# Antibody Fv design against an Acetobacteraceae copper chaperone

The target is a copper chaperone from Acetobacteraceae: MIRFHIPNMTCGGCAKGVAATIRDADPQAEAQVDLEKREVTVERASLDAVALAEHLLRDGWHAERLGG

The starting Fv, numbered sequentially along each chain, is: VH: QVQLVQSGAEVKKPGASVKVSCKASGYTFTSYGINWMRQAPGQGLEWMGWIRASNGATKYADKFQGRVTFTLDTSISTAYMELSRLRSDDTAVYYCARQIGLSGTLDYWGQGTLVTVSS VL: DVVMTQSPLSLPVTLGQPASISCRSSQSLLNEYGFNVLHWYLQKPGQSPQLLIYKASNRFSGVPDRFSGSGSGTDFTLKISRVEAEDVGVYYCMQGLQTPPTFGQGTKLEIK

All structures and changes in binding here come from computation, not measurement.

## Heavy CDR-H1 beside target L47

Carrying heavy S31Y, the binder forms a stronger predicted interaction than the starting design. Like serine, tyrosine rests against target L47 and makes a backbone hydrogen bond to target H55, but it also reaches target A51. Its broad ring plausibly covers this nonpolar patch better.

Elsewhere, heavy R52 gains a salt bridge to target D24, heavy L102 meets target T21, and heavy S103 hydrogen-bonds to target D59. Heavy Y32 lets go of target A51, and light Y33 of target A20. This mutant becomes the working design.

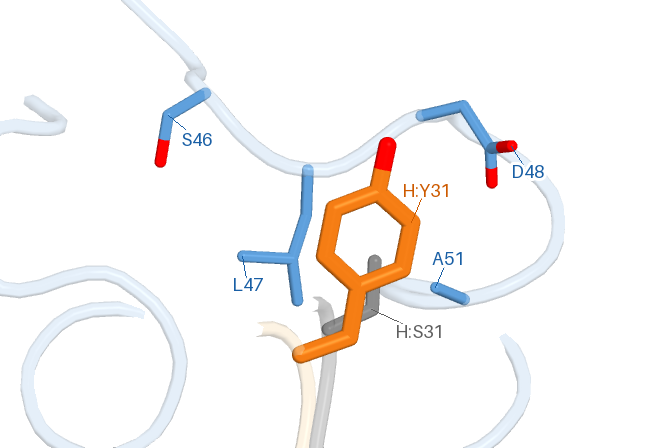
Heavy S31Y is shown near target L47 and A51, with the old side chain gray, the new one orange and target residues blue. Here and below, any dashes link polar atoms that lie close in one sampled model; the text counts only contacts that most of the models share.

Once heavy Y31L is introduced, the Fv is predicted to become a far weaker binder. Leucine is nonpolar but lacks the flat ring. The complex cannot be modelled reliably, so no contacts explain the drop.

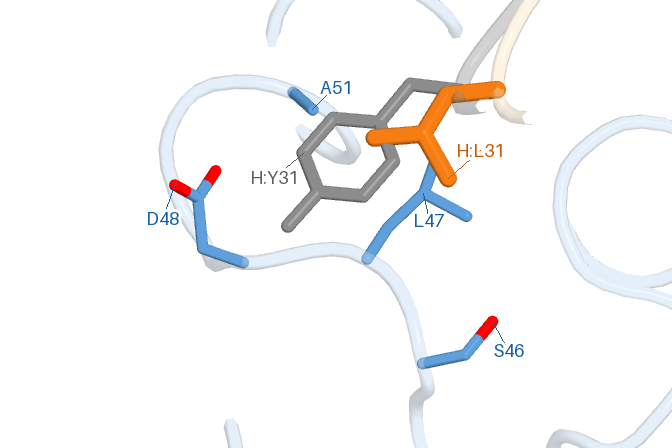
Heavy Y31L is shown with target S46, L47, D48 and A51.

Heavy Y31I is computed to be highly unfavorable for binding. Isoleucine retains target L47 and the backbone bond to target H55 but misses target A51, which suggests that hydrophobicity alone cannot replace the ring.

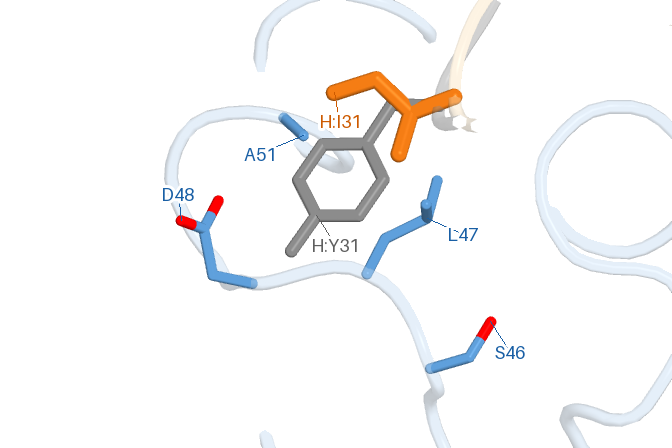
Heavy Y31I appears beside target L47 and A51.

## Heavy CDR-H3 at target H55

The heavy G101Y mutant's predicted grip is far looser than before. Glycine hydrogen-bonds through its backbone to target H55, while the mutant has no dependable placement. The loop may need glycine's small size or flexibility to approach the helix.

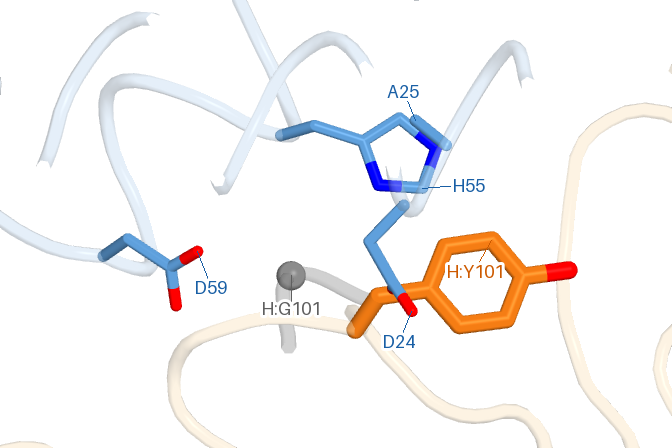
Heavy G101Y is laid onto the earlier design's pose, near target D24, A25, H55 and D59.

Carrying heavy I100Y, the Fv is expected to bind much more weakly than the working design. Isoleucine nestles against target E54, H55 and R58. The mutant's binding geometry is uncertain, so crowding by the larger ring is only a possible cause.

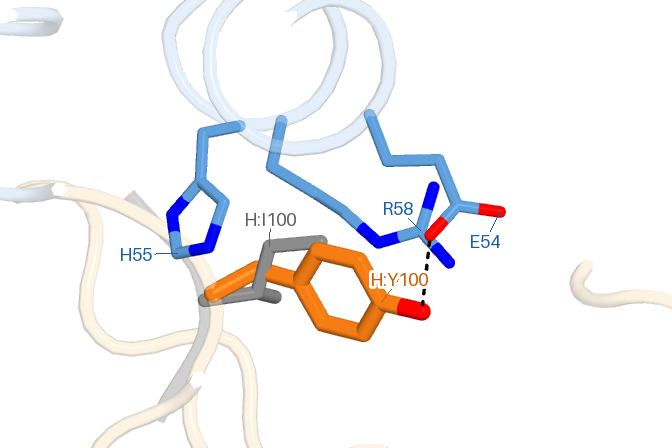
Heavy I100Y is drawn with target E54, H55 and R58.

## Heavy CDR-H1 near target D48 and A51

What heavy Y31T does, basically, is cut predicted binding sharply. Threonine keeps tyrosine's partners, though presumably with less surface to offer them. Light Y33 trades target G13 for A20, and light K55 gains a hydrogen bond to the target R58 backbone. Heavy L102 loses target T21, and heavy S103 its bond to target D59.

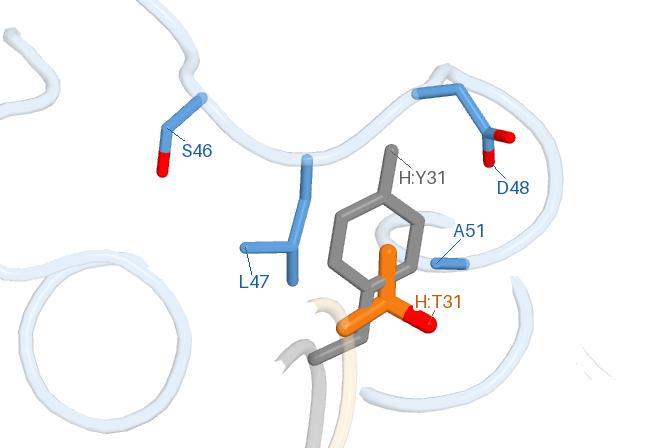
Heavy Y31T is shown beside target L47, D48 and A51.

With heavy Y31M, the modelled interaction is weaker than the working design's. Methionine keeps the same partners and adds target D48. Light Y33 again trades target G13 for A20, while heavy R52 loses its salt bridge and heavy L102 leaves target T21. A long, flexible side chain may partly imitate the ring, which would explain the milder loss.

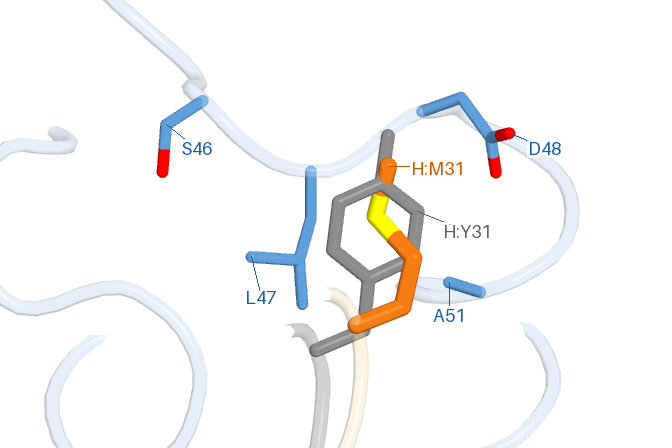
Heavy Y31M appears with target L47, D48 and A51.

Once heavy Y31D is in place, predicted binding becomes much weaker. The position's contacts survive, and heavy Y32 regains target A51. However, aspartate brings negative charge onto a nonpolar patch and close to target D48, where repulsion probably adds to the cost of losing the ring.

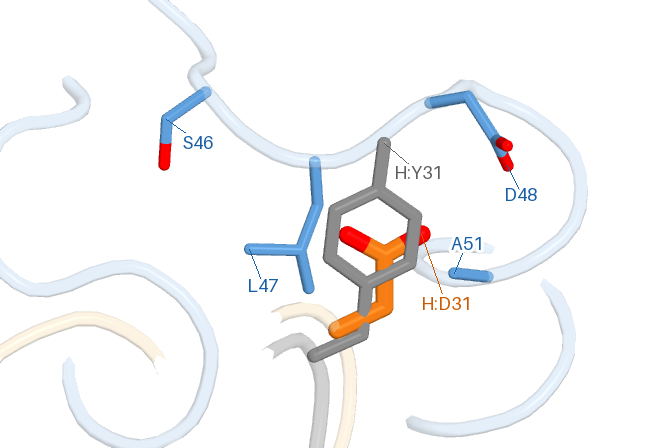
Heavy Y31D is drawn near target L47, D48 and A51.

## Light CDR-L2 at target R58 and D59

Light F60V has essentially no effect on predicted binding. Phenylalanine leans on target R58, whereas valine makes no lasting contact, so that contact appears dispensable. The swap is not kept.

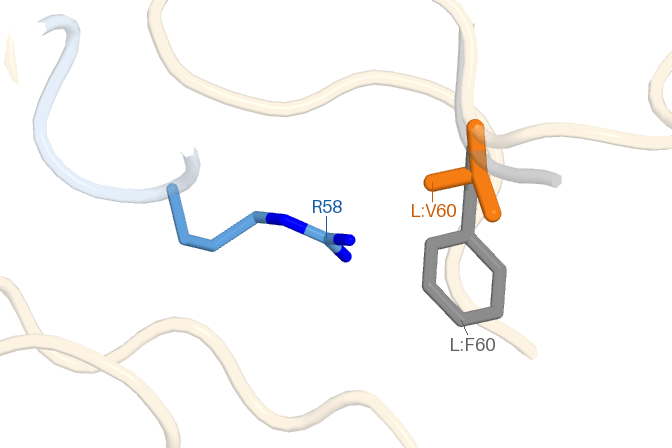
Light F60V is shown with target R58.

The light K55S mutant's computed hold on the target is much looser. Lysine lies against target D59, but serine only grazes target R58, and heavy R52 also loses target P27. Lysine's reach and its positive charge near an acidic residue may both matter.

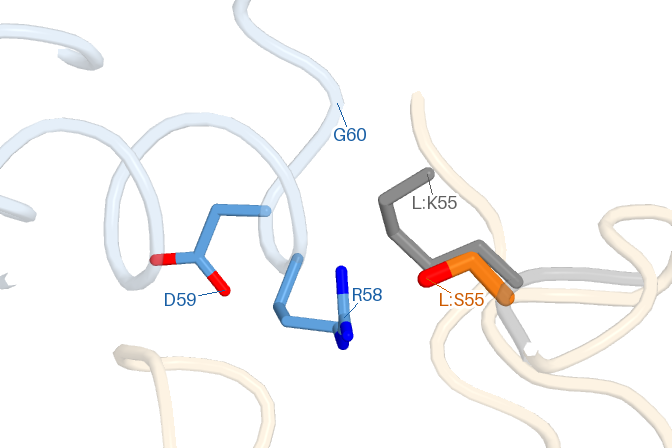
Light K55S appears near target R58, D59 and G60.

## The heavy loops around target D24 and H55

Carrying heavy R52H in CDR-H2, the Fv is predicted to be a much poorer binder. Histidine preserves the hydrogen bond to the target D24 backbone, but loses the salt bridge to that residue and the contact with target P27. This fits a shorter, mostly neutral side chain.

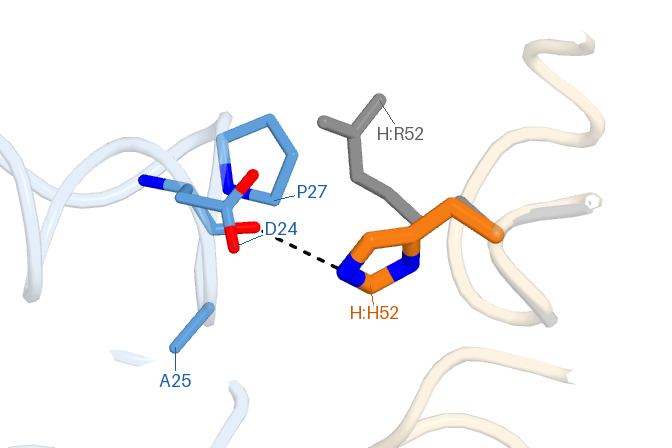
Heavy R52H is drawn with target D24, A25 and P27.

The effect of heavy Y32D, in CDR-H1, is to reduce predicted binding greatly. Tyrosine hydrogen-bonds to target E54 and lies against target H55. No trustworthy arrangement emerges for the mutant, though a short acid beside target E54 would plausibly be repelled.

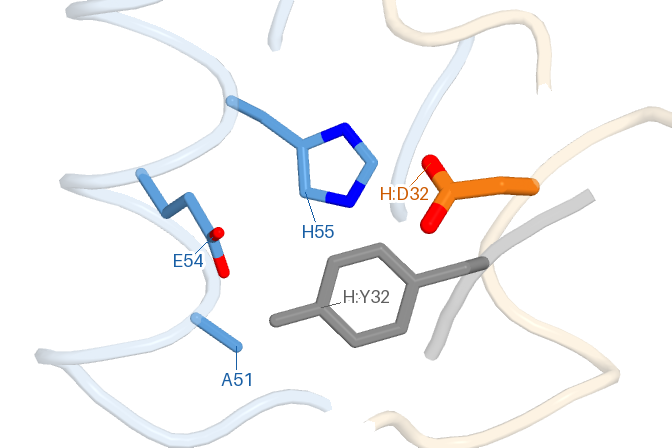
Heavy Y32D is shown near target A51, E54 and H55.

With heavy L102R in CDR-H3, the modelled interaction roughly matches the working design's. Arginine keeps leucine's contacts with target A20, T21 and D24 and its backbone bond to target D59. It adds a salt bridge to target D24, while light K55 bonds to the target R58 backbone. The cost of pulling a charge out of water may cancel these gains, and leucine stays.

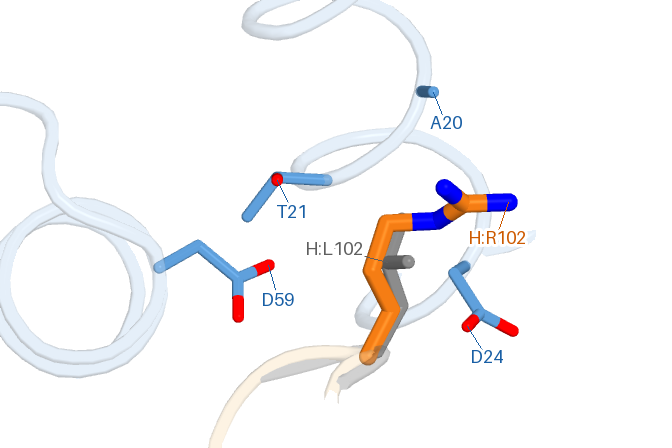
Heavy L102R appears with target A20, T21, D24 and D59.

Once heavy Y31V is introduced, the Fv becomes a far weaker binder in the prediction. Valine holds target L47 and the backbone bond to target H55 but falls short of target A51, again suggesting poor coverage of the patch. Heavy R52 also loses target P27 and its bond to the target D24 backbone.

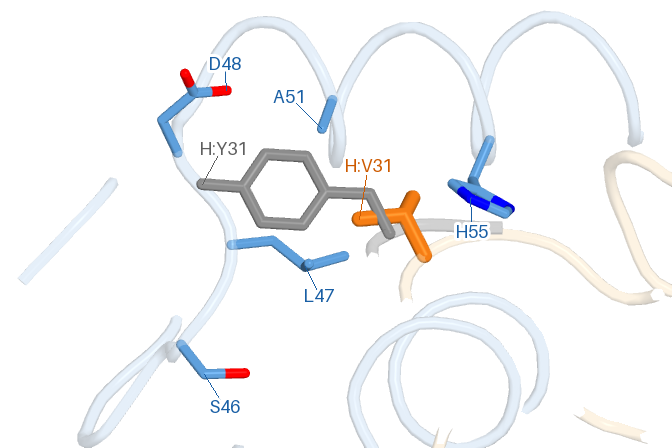
Heavy Y31V is drawn beside target L47, A51 and H55.

Heavy I100V is predicted to be favorable for binding. Valine touches target E54, H55 and R58 just as isoleucine does, so the contacts do not explain the gain. Together with the tyrosine result, it suggests a tight space that suits a compact side chain. The swap joins heavy S31Y in the working design.

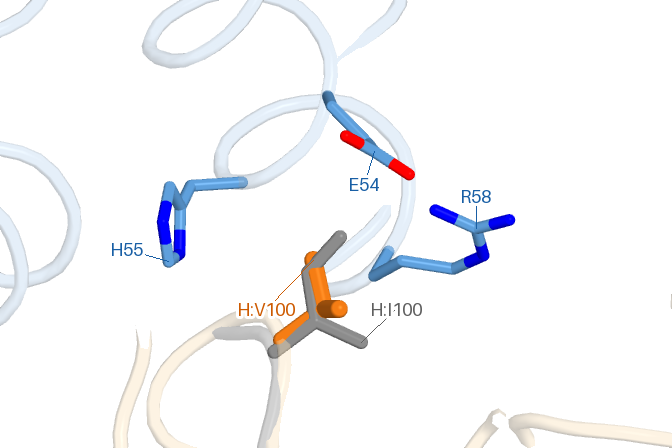
Heavy I100V is shown with target E54, H55 and R58.

## Light CDR-L2

The light A56V mutant's predicted grip is about as tight as before. Neither alanine nor valine touches the target consistently, so the added bulk probably has nothing to act on. Alanine remains.

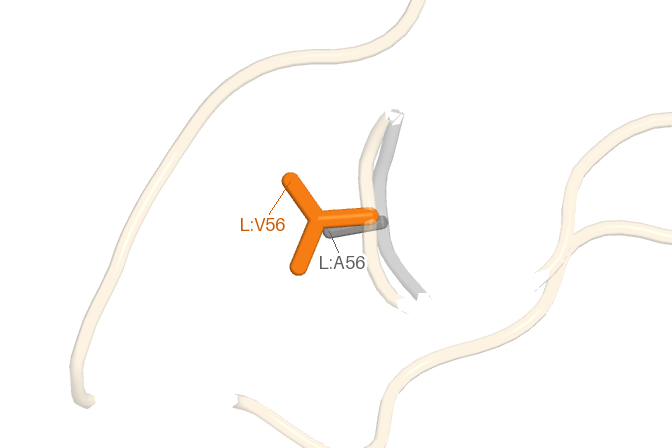
Light A56V is shown with no target residue near enough to draw.

## Heavy CDR-H3 at target R58

Carrying heavy T105I, the Fv is expected to bind more strongly than the working design. Threonine only brushes target R58, whereas isoleucine settles against it, and light Y54 gains a hydrogen bond to the same arginine. Isoleucine may support the arginine's hydrocarbon stem and so position its polar tip. The swap is carried forward.

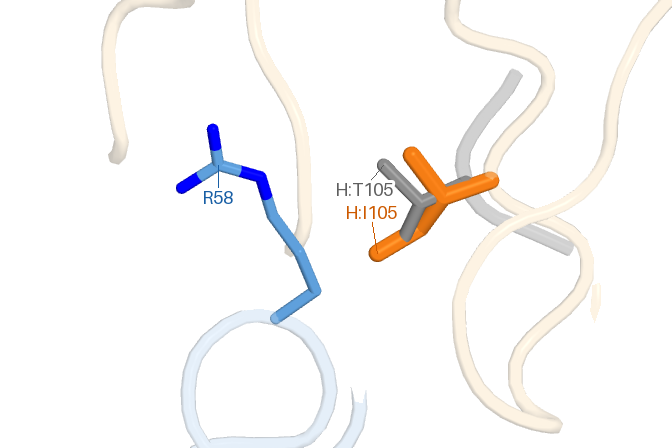
Heavy T105I appears beside target R58.

## Heavy CDR-H1 at target L47 and A51

In this updated working design, what heavy Y31L does is lower predicted binding steeply. Leucine keeps target L47, A51 and the backbone bond to target H55, so lost partners cannot explain the result. Tyrosine's shape and surface area may be what counts, and it stays.

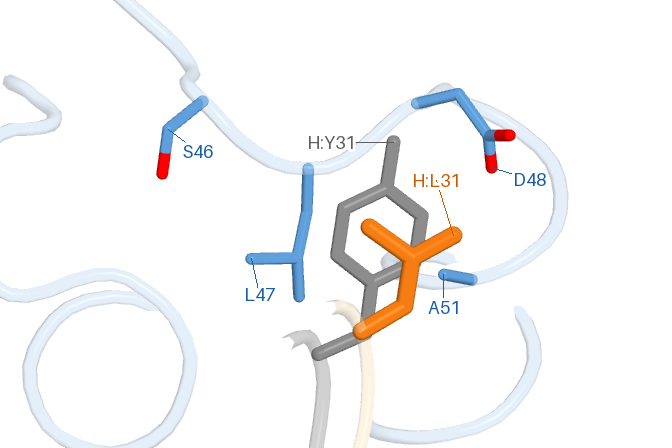
Heavy Y31L is drawn with target S46, L47, D48 and A51.

## The whole interface

The best design carries heavy S31Y+I100V+T105I, has a confidently modelled interface, and is predicted to bind far better than the start: VH: QVQLVQSGAEVKKPGASVKVSCKASGYTFTYYGINWMRQAPGQGLEWMGWIRASNGATKYADKFQGRVTFTLDTSISTAYMELSRLRSDDTAVYYCARQVGLSGILDYWGQGTLVTVSS VL: DVVMTQSPLSLPVTLGQPASISCRSSQSLLNEYGFNVLHWYLQKPGQSPQLLIYKASNRFSGVPDRFSGSGSGTDFTLKISRVEAEDVGVYYCMQGLQTPPTFGQGTKLEIK

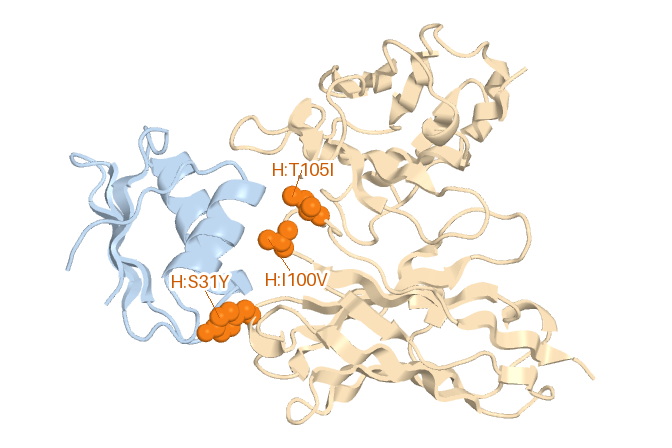
The final complex shows the target in pale blue and the binder in pale orange, with side chains that differ from the start as orange spheres.

The predictions favor a binder centered on the target helix bearing E54, H55, R58 and D59. Against it they prefer compact valine at heavy 100, glycine at heavy 101 and nonpolar isoleucine at heavy 105. Heavy Y32 and light Y54 supply hydrogen bonds to target E54 and R58 respectively. Over target L47 and A51, heavy 31 does best with tyrosine, the only aromatic tried there. Long, positive side chains are favored at heavy 52 and light 55, facing target D24 and D59 respectively.

There is latitude at heavy 102, which accepts leucine or arginine, and at light 56 and 60, which accept valine. The predictions disfavor tyrosine's bulk at heavy 100 or 101, acids at heavy 31 or 32, and shorter, neutral replacements at heavy 52 or light 55. They also disfavor small or aliphatic substitutes for heavy Y31, even those that touch the same target residues.